Scientist: Our target is bacterial bS16, a protein of the small ribosomal subunit. The site spans several strands and the helices and loops beside them, and the binder is a nanobody.

The target sequence is: MLRIRLSRHGRKKDPHYRVVVAEKHKAREGRFVEIVGYYNPALKPVRLKLDLDRIEHWVKQGAQPSNTVRVLINKVRQST

The starting nanobody is: QVQLQESGGGTVQPGGSLKLSCSAAPEIIYVVFNMGWFRQAPGQEREFVAGIDWFDGSPYYADSVKGRFTISRDNAMNAVYLQMNSVKAEDTAVYYCAAKRRINRRLTEGSINYWGQGTQVTVSS

Predicted starting complex, target first:
Amino acid sequence: MLRIRLSRHGRKKDPHYRVVVAEKHKAREGRFVEIVGYYNPALKPVRLKLDLDRIEHWVKQGAQPSNTVRVLINKVRQST
Amino acid sequence: QVQLQESGGGTVQPGGSLKLSCSAAPEIIYVVFNMGWFRQAPGQEREFVAGIDWFDGSPYYADSVKGRFTISRDNAMNAVYLQMNSVKAEDTAVYYCAAKRRINRRLTEGSINYWGQGTQVTVSS
């Protein structure tokens, strides 16, 4: 039902990702329940920000992180 | 350990300029979203000075500094800067860097997760 995934934001030559909580069926419209992070791997230095408290809240409510989001969560937890 | 490190404080003449910097420690760079500045003059409550809207990067200011101070941030959003121009005696204060772990619109004192130790700015006439 709910997923925690990357959502592409910005222009083709300057892509940014938001980490969002969204219903699976609403992905095309860009509709989301909440933004819980930012990720831009092309920047120097890399822009990566996760709201871990909100992510944990949504996971407890049954939201499923994508494989990529799980990798980012683990990276952030290991860094703190 | 210090999680937010301010620098750039000092003494400046009225009408002069000063630039403050603040950087987040490596331990918090992935969880700090909003950063900004507060200040506290002797005998006064700590007050908001400047922040940056997380979503669009738009700066916002207390009325008392609008038009004179400019806030900016680095590309990774791990540091913020405060350019203070046309300073006045009433700008004399300890300036605190502040940061939140939550992705909210604006900084408010009750919502701050990290405070710097403060850097003194003294405007001497």
């Amino acid at each position: 039902m709910l997923r925690i995934r990357l959502s592409r934001h910005g222009r083709k030559k300057d892509p940014h990702y938001r980490v969002v909580v969204a219903e699976k069926h609403k992905a095309r419209e860009g509709r989301f329940v909440e933004i819980v992070g930012y990720y831009n791997p092309a920047l120097k230095p890399v822009r990566l920000k996760l709201d871990l408290d909100r992510i944990e809240h949504w996971v407890k409510q049954g939201a499923q992180p994508s494989n990529t989001v799980r990798v980012l969560i683990n990276k952030v937890r290991q860094s703190t | 350990q210090v999680q937010l490190q301010e620098s750039g404080g000092g003494t400046v003449q009225p009408g002069g300029s000063l630039k403050l910097s603040c950087s987040a420690a490596p331990e918090i760079i992935y969880v700090v979203f909003n950063m900004g500045w507060f200040r506290q003059a002797p005998g006064q409550e700590r007050e908001f000075v400047a922040g940056i809207d997380w979503f669009d990067g738009s700066p916002y200011y207390a009325d008392s500094v609008k038009g004179r101070f400019t806030i900016s941030r680095d590309n990774a959003m791990n540091a913020v800067y405060l350019q203070m121009n046309s300073v006045k005696a009433e700008d004399t204060a300890v300036y605190y860097c502040a940061a939140k772990r939550r992705i909210n619109r604006r900084l408010t004192e009750g919502s701050i997760n990290y405070w710097g130790q403060g850097t003194q700015v003294t405007v001497s006439s």

How do they meet?

Colleague: The structures and binding effects we discuss are all computed, not measured. Numbering sequentially along each chain, the nanobody's CDR1 loop runs beside target Lys49 and Leu50, making backbone hydrogen bonds. CDR2 meets target Ile35 and Tyr38, CDR3 reaches target Asp51, and the framework touches target Arg47 and Lys49.

Scientist: Each round mutates the parent, the best nanobody so far. What comes of Tyr30 to His with Arg102 to Ile?

Colleague: Predicted affinity falls sharply, so the parent stays. Tyr30 rests against target Leu48, Val76 and Ser79, while Arg102 forms a salt bridge with target Asp51. The variant has no reliable placement, but a smaller ring and a lost charge could both hurt.

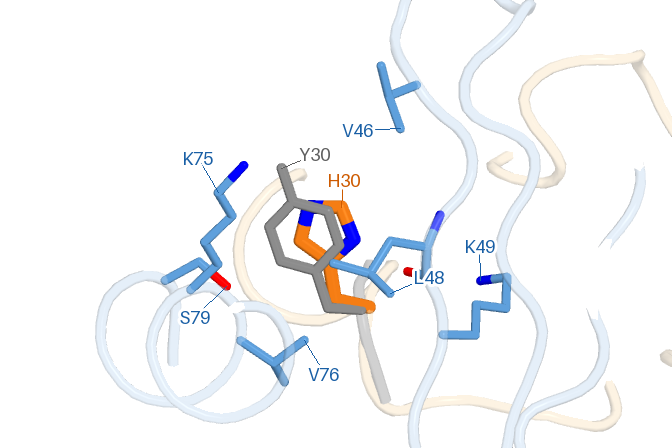
Tyr30 to His near target Leu48, Val76 and Ser79, with the old side chain gray, the new one orange and target residues blue. Only one of the repeated predictions is pictured each time, with dashes for its possible hydrogen bonds; the text follows the consensus of the predictions, so the two can differ.

Scientist: What about Val32 to Thr, Phe33 to Leu and Arg101 to Asn?

Colleague: They are predicted to weaken binding greatly and are dropped. Val32 bonds to target Lys49 through its backbone, and Arg101 only grazes target Asp51 and Asp53. Phe33 covers target Gly37 and Lys49 through Asp51, which leucine may do less well, though the new contacts are uncertain.

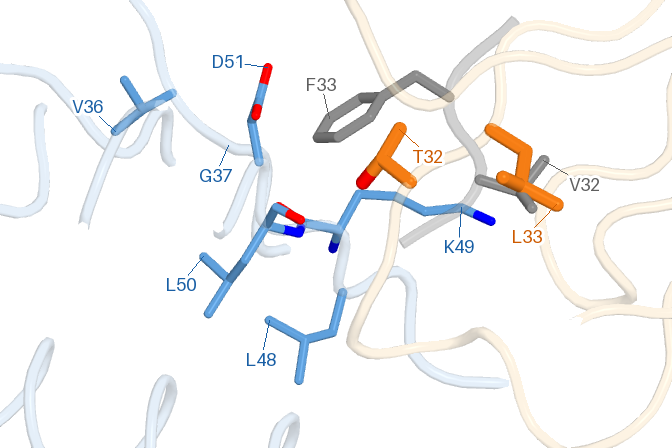
Phe33 to Leu and Val32 to Thr, overlaid on the parent's pose near target Lys49 and Leu50.

Scientist: And Trp54 to Leu with Ile103 to Pro?

Colleague: That variant is predicted to bind far more weakly, leaving the parent in place. Trp54 lies against target Tyr38 and Lys49, and Ile103 against target Ile35. Without a trustworthy structure, I can only suggest that leucine offers too little surface or proline distorts CDR3.

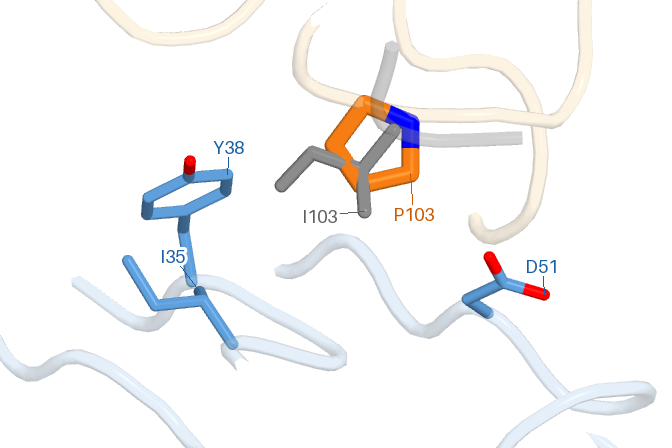
Ile103 to Pro beside target Ile35, Tyr38 and Asp51.

Scientist: How do Tyr30 to Asp, Val31 to Ala and Phe55 to Leu fare?

Colleague: Predicted affinity falls steeply, and none is kept. In the parent, Tyr30 touches target Leu48 and Val76, Val31 target Leu52, and Phe55 target Ile35. Each replacement has less nonpolar surface, a plausible cost, although the resulting arrangement is unclear.

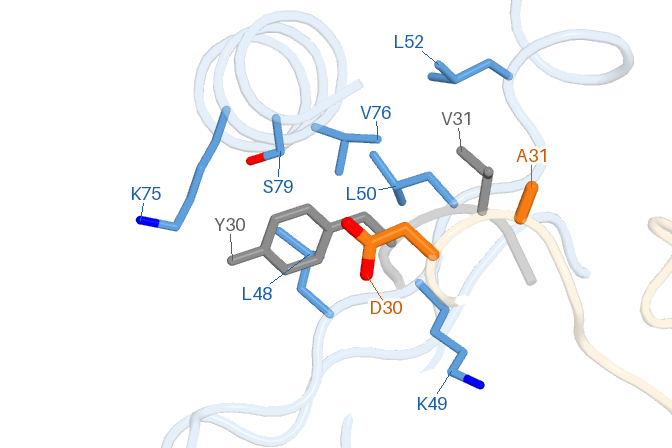
Tyr30 to Asp and Val31 to Ala near target Leu48, Leu52 and Val76.

Scientist: Suppose we take Tyr30 to Ser, Phe33 to His and Arg101 to Tyr?

Colleague: The set is predicted to weaken binding severely and is discarded. Serine probably cannot span target Leu48 and Val76 as tyrosine does, and histidine makes the ring beside target Leu50 more polar. No dependable complex emerges, and the effects cannot be separated.

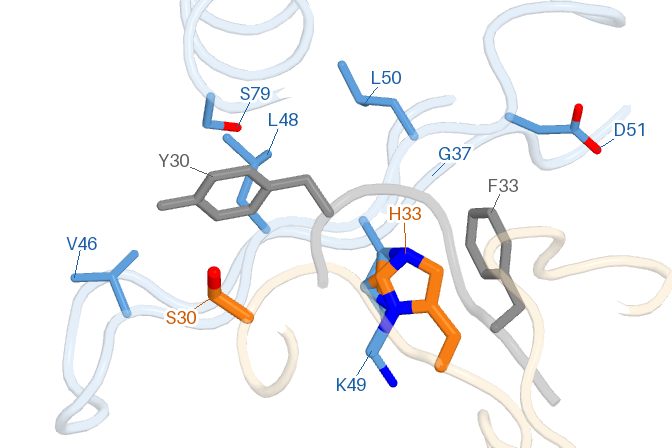
Phe33 to His and Tyr30 to Ser near target Leu48, Leu50 and Ser79.

Scientist: What happens with Val31 to Pro and Trp54 to Leu?

Colleague: The nanobody is predicted to bind much more weakly, so we keep the parent. Its position becomes uncertain. Proline could bend CDR1 where Val31 meets target Leu52, while leucine again removes the broad ring against target Tyr38.

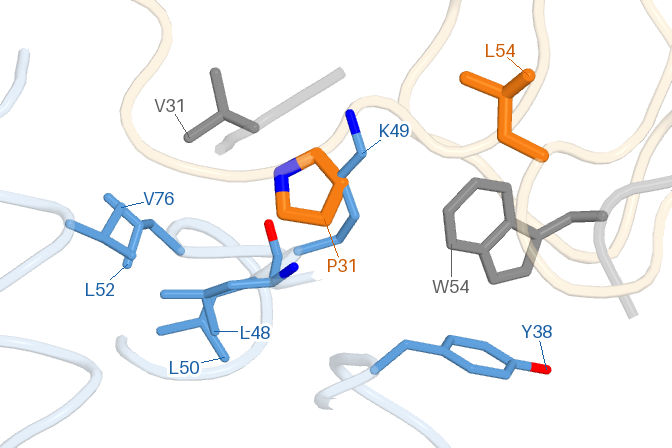
Val31 to Pro and Trp54 to Leu, overlaid on the parent's pose near target Tyr38 and Leu52.

Scientist: And Tyr30 to Glu with Arg101 to Asn?

Colleague: There is a large fall in predicted affinity, and both are dropped. The new contacts are unresolved. Since Arg101 is peripheral in this parent, I suspect the exchange of an aromatic ring for a charge beside nonpolar target Leu48 and Val76.

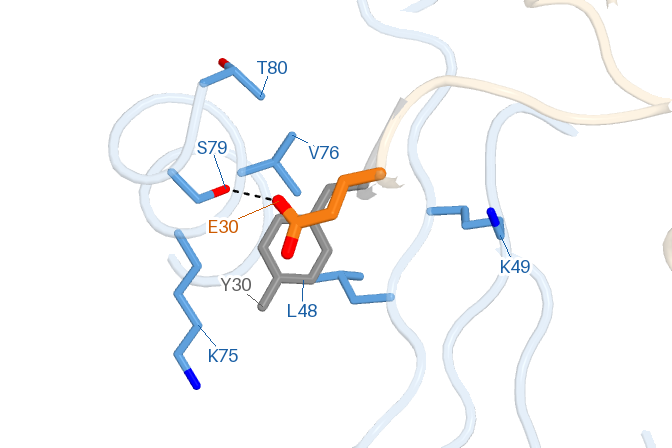
Tyr30 to Glu beside target Leu48, Val76 and Ser79.

Scientist: What do Ile29 to Pro, Tyr30 to Leu and Phe55 to Tyr do?

Colleague: They are predicted to weaken binding greatly, so the parent stands. Proline might disturb Ile29's backbone hydrogen bond to target Lys49, leucine lacks tyrosine's reach toward target Ser79, and the new tyrosine adds a hydroxyl near target Ile35. These remain guesses without a credible placement.

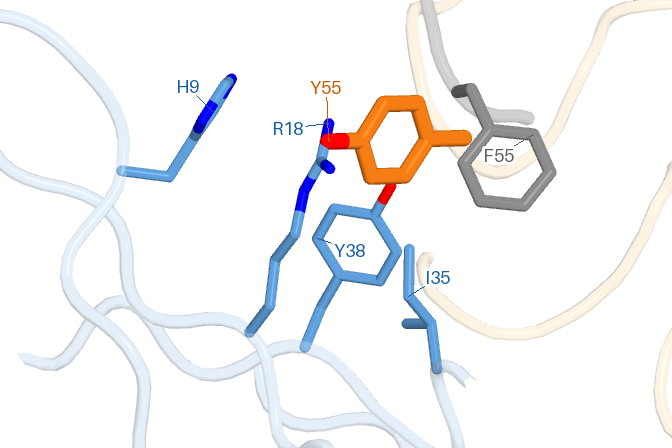
Phe55 to Tyr, overlaid on the parent's pose near target Arg18, Ile35 and Tyr38.

Scientist: How about Ile29 to Ala with Phe33 to Tyr?

Colleague: Predicted affinity falls a long way, and the pair is set aside. Ile29 bonds to target Lys49 through its backbone, which alanine retains. Tyrosine's extra hydroxyl may crowd the spot Phe33 occupies between target Gly37 and Asp51, but the variant's geometry is unreliable.

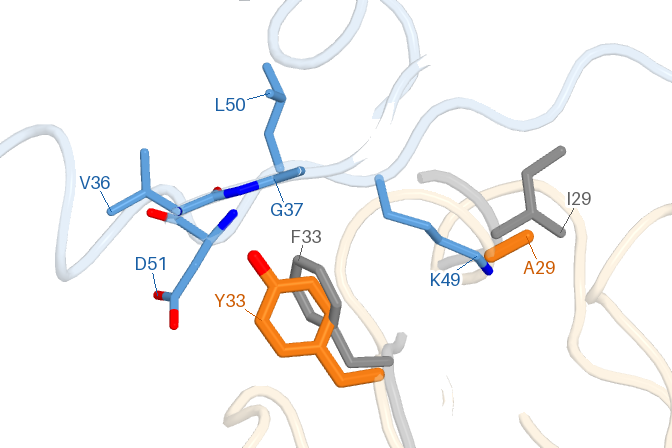
Phe33 to Tyr and Ile29 to Ala, overlaid on the parent's pose near target Gly37, Lys49 and Asp51.

Scientist: And Phe33 to Trp with Arg101 to Tyr?

Colleague: This pair is predicted to weaken binding sharply and is not retained. Tryptophan may be too bulky against target Lys49 and Leu50, and tyrosine removes a positive charge near target Asp51 and Asp53. There is no convincing structure to check either idea.

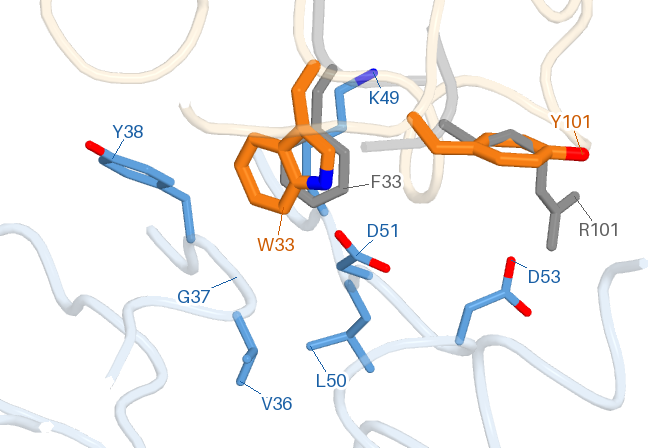
Phe33 to Trp and Arg101 to Tyr, overlaid on the parent's pose near target Lys49, Asp51 and Asp53.

Scientist: What comes of Ile29 to Ala with Phe55 to Met?

Colleague: Predicted affinity rises, and this becomes the parent. Ala29 keeps the backbone bond to target Lys49, and Met55 takes over the contact with target Ile35. Binder Ile103 gains contact with target Asp51. Meanwhile binder Phe33 loses target Gly37, binder Ala76 loses target Pro45, and binder Met77 loses its backbone bond to target Lys49. Flexible methionine may fit more easily, but the contacts do not clearly explain the gain.

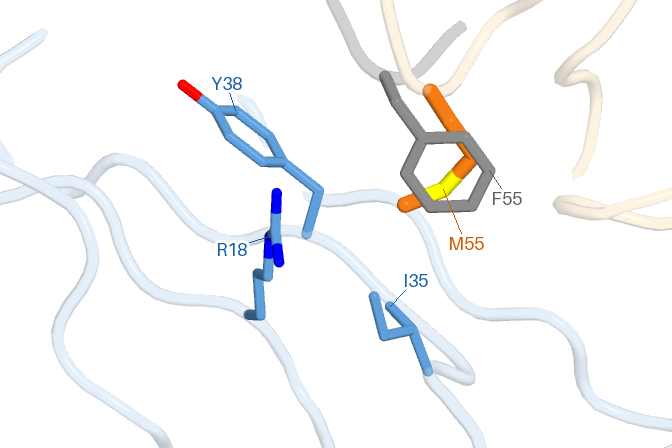
Phe55 to Met beside target Arg18, Ile35 and Tyr38.

Scientist: From that parent, what about Phe33 to Met and Arg102 to Tyr?

Colleague: The result is predicted to bind far more weakly and is discarded. It cannot be placed reliably, but it gives up both the ring against target Lys49 and Leu50 and the charge paired with target Asp51. Either could matter.

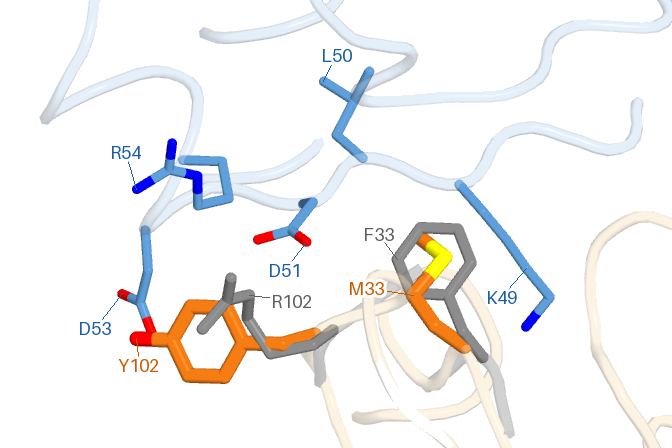
Phe33 to Met and Arg102 to Tyr, overlaid on the parent's pose near target Leu50, Asp51 and Arg54.

Scientist: How do Ala29 to Ser, Phe33 to His and Met55 to Ile fare?

Colleague: They are predicted to strengthen binding, and all carry forward. Ser29 preserves the backbone bond to target Lys49, and Ile55 still touches target Ile35. His33 no longer rests on target Asp51, but stays against target Lys49 and Leu50 and adds a hydrogen bond to the latter's backbone, which phenylalanine's ring cannot make.

Elsewhere, binder Val31 reaches target Thr80, and target Tyr38 gains contact with binder Met77 and a backbone hydrogen bond with binder Trp54. Trp54 leaves target Lys49, and binder Ile103 leaves target Ile35 and Gly37. Histidine's bond is an appealing explanation, but it is not isolated, and the same mutation accompanied a large predicted loss in round five.

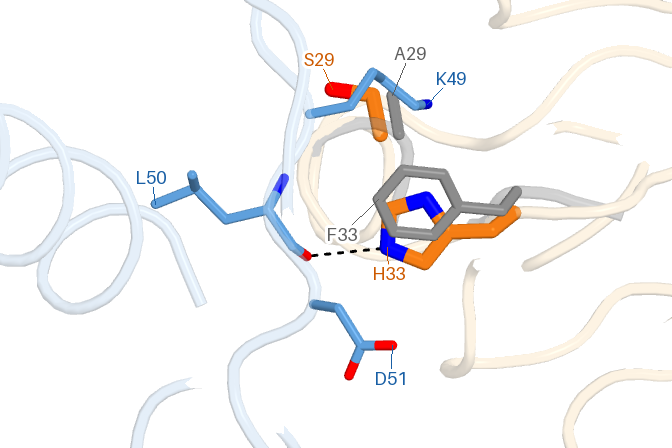
Phe33 to His and Ala29 to Ser beside target Lys49, Leu50 and Asp51.

Scientist: What happens with Glu27 to Asp, Tyr30 to Arg and His33 to Tyr?

Colleague: Predicted affinity falls heavily, so the parent holds. Glu27 only brushes target Ser79 and Thr80. Although the new contacts are unknown, likelier causes are arginine's charge near target Leu48 and Val76, or losing histidine's bond to target Leu50.

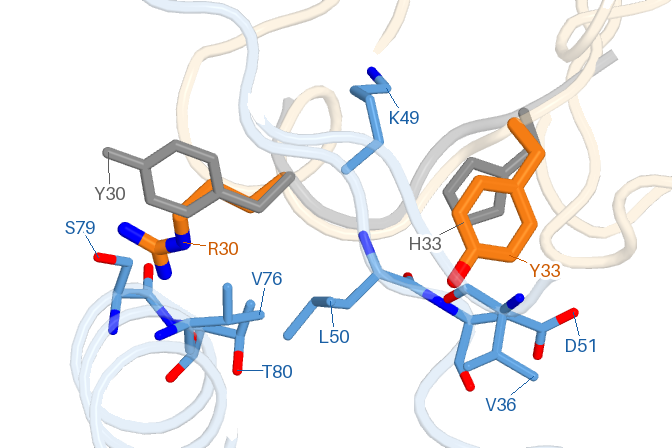
Tyr30 to Arg and His33 to Tyr, overlaid on the parent's pose near target Leu50, Val76 and Ser79.

Scientist: And Arg101 to Tyr, Arg102 to Asn and Ile103 to Val?

Colleague: Together they are predicted to weaken binding greatly, and none stays. In this parent, Arg101 forms a salt bridge with target Asp53 and Arg102 with target Asp51, while Ile103 lies against target Val36, Tyr38 and Asp51. Neutral replacements cannot make those bridges and valine is shorter, which may explain why no clear binding mode emerges.

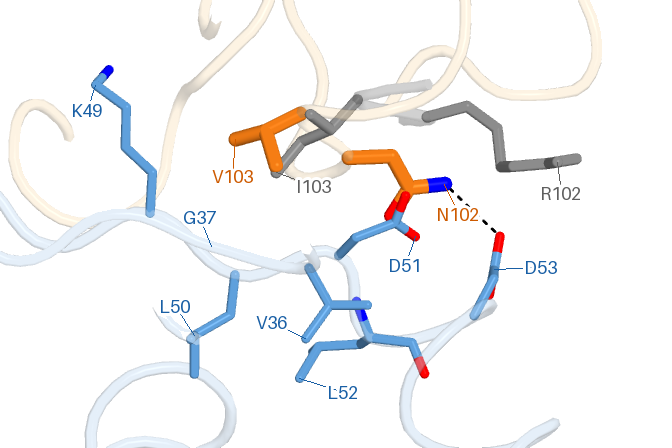
Ile103 to Val and Arg102 to Asn near target Val36, Asp51 and Asp53.

Scientist: What about His33 to Phe, Arg102 to Ser and Asn104 to His?

Colleague: That variant is predicted to bind more weakly and is not kept. Phe33 touches target Asp51 again but lacks the bond to target Leu50, and Ser102 merely skims target Asp51 where arginine made a salt bridge. His104 trades asparagine's hydrogen bond to target Glu34 for contact with target Glu34 and Ile35 and a bond to the latter's backbone. Binder Trp54 regains target Lys49, but it and binder Met77 lose interactions with target Tyr38. The losses apparently outweigh the gains.

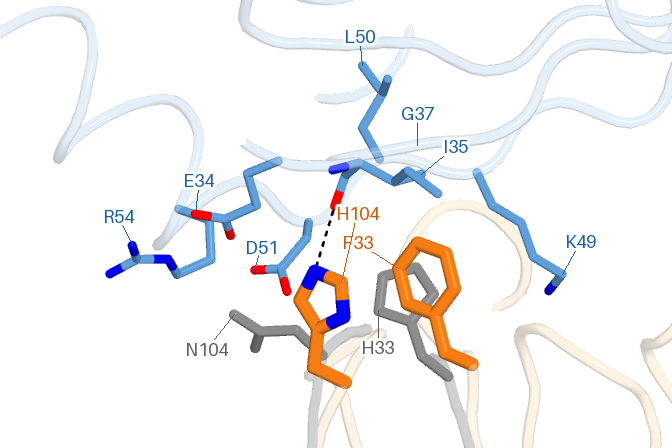
His33 to Phe and Asn104 to His near target Glu34, Ile35 and Leu50.

Scientist: Suppose we take Val31 to His and Ile103 to Arg?

Colleague: Predicted affinity falls sharply, leaving the parent unchanged. Val31 sits against target Leu52 and Thr80, and Ile103 against target Val36 and Tyr38. Larger, polar side chains may fit these surfaces poorly, though their placement is doubtful.

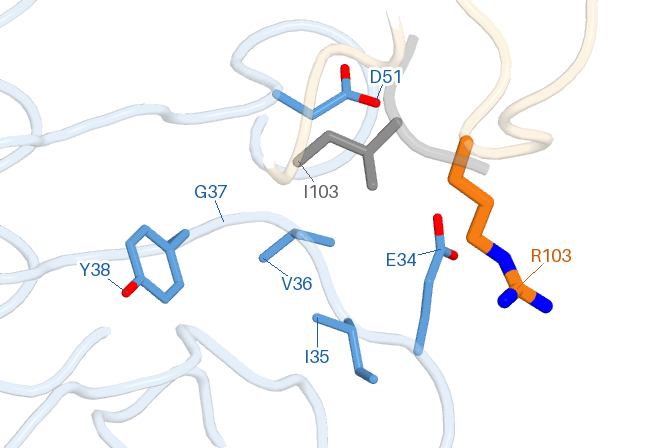
Ile103 to Arg beside target Val36, Tyr38 and Asp51.

Scientist: What do Glu27 to Asp, Val31 to Lys and Asn104 to Ile do?

Colleague: The nanobody is predicted to bind much more weakly, so they are dropped. Lysine would bring charge toward target Leu52, and isoleucine cannot reproduce asparagine's side-chain bond to target Glu34. Both are inferences from the parent, since the variant's structure is uncertain.

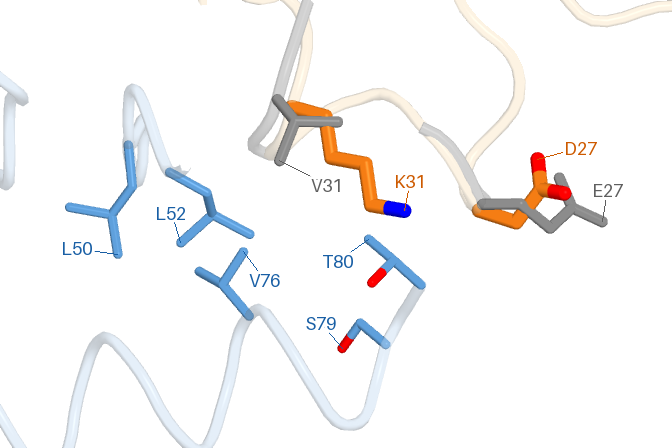
Val31 to Lys and Glu27 to Asp, overlaid on the parent's pose near target Leu52, Ser79 and Thr80.

Scientist: And Val31 to His with Arg102 to Pro?

Colleague: They are predicted to weaken binding severely, and the parent remains. No reliable complex results. Histidine may crowd target Leu52 where valine fits, while proline removes the salt bridge to target Asp51 and could reshape CDR3.

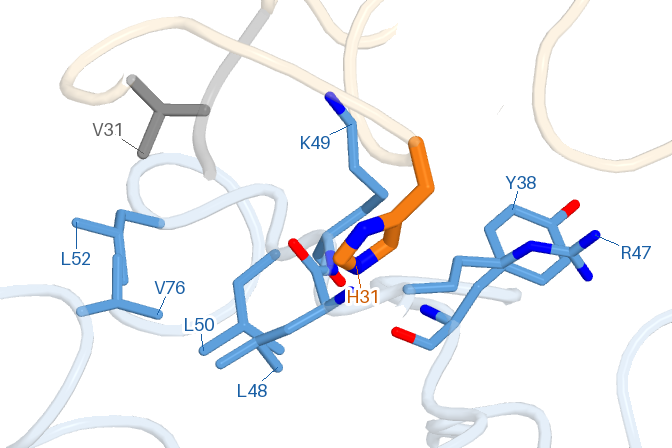
Val31 to His, overlaid on the parent's pose near target Leu50, Leu52 and Val76.

Scientist: Which design is best overall?

Colleague: The one from round thirteen, which is predicted to bind far more tightly than the start. Its net mutations are Ile29 to Ser, Phe33 to His and Phe55 to Ile.

Its sequence is: QVQLQESGGGTVQPGGSLKLSCSAAPEISYVVHNMGWFRQAPGQEREFVAGIDWIDGSPYYADSVKGRFTISRDNAMNAVYLQMNSVKAEDTAVYYCAAKRRINRRLTEGSINYWGQGTQVTVSS

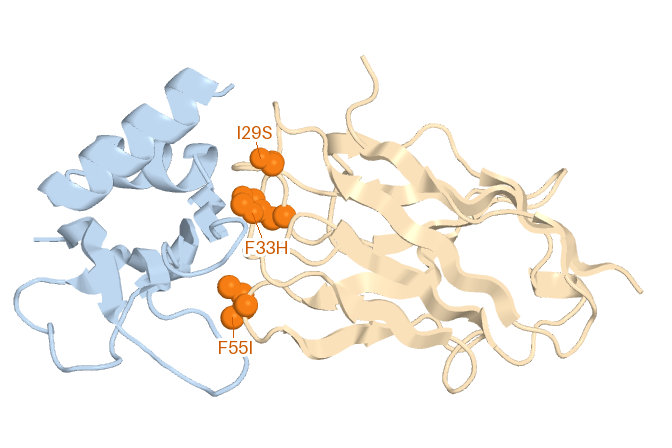
The final complex, with the target pale blue, the binder pale orange and the side chains that differ from the start as orange spheres.

Scientist: So what does this target want from a binder?

Colleague: The predictions favor a CDR1 backbone hydrogen-bonded to target Lys49 and Leu50, carrying aromatic Tyr30 against target Leu48 and Val76, compact Val31 against target Leu52, and a modest ring at 33, with histidine also able to bond to target Leu50. They favor Trp54 and framework Met77 beside target Tyr38. In CDR3, they favor arginines at 101 and 102 facing target Asp53 and Asp51, nonpolar Ile103, and a hydrogen-bonding residue at 104 for target Glu34.

There is some latitude at binder position 29, which accepts alanine or serine, and at 55, where methionine or isoleucine can cover target Ile35. The predictions disfavor replacing Tyr30, enlarging or removing the ring at 33, bulky polar residues at 31, losing the charge at 102, and adding proline to the contacting loops. Because every round combines mutations, each preference remains an inference.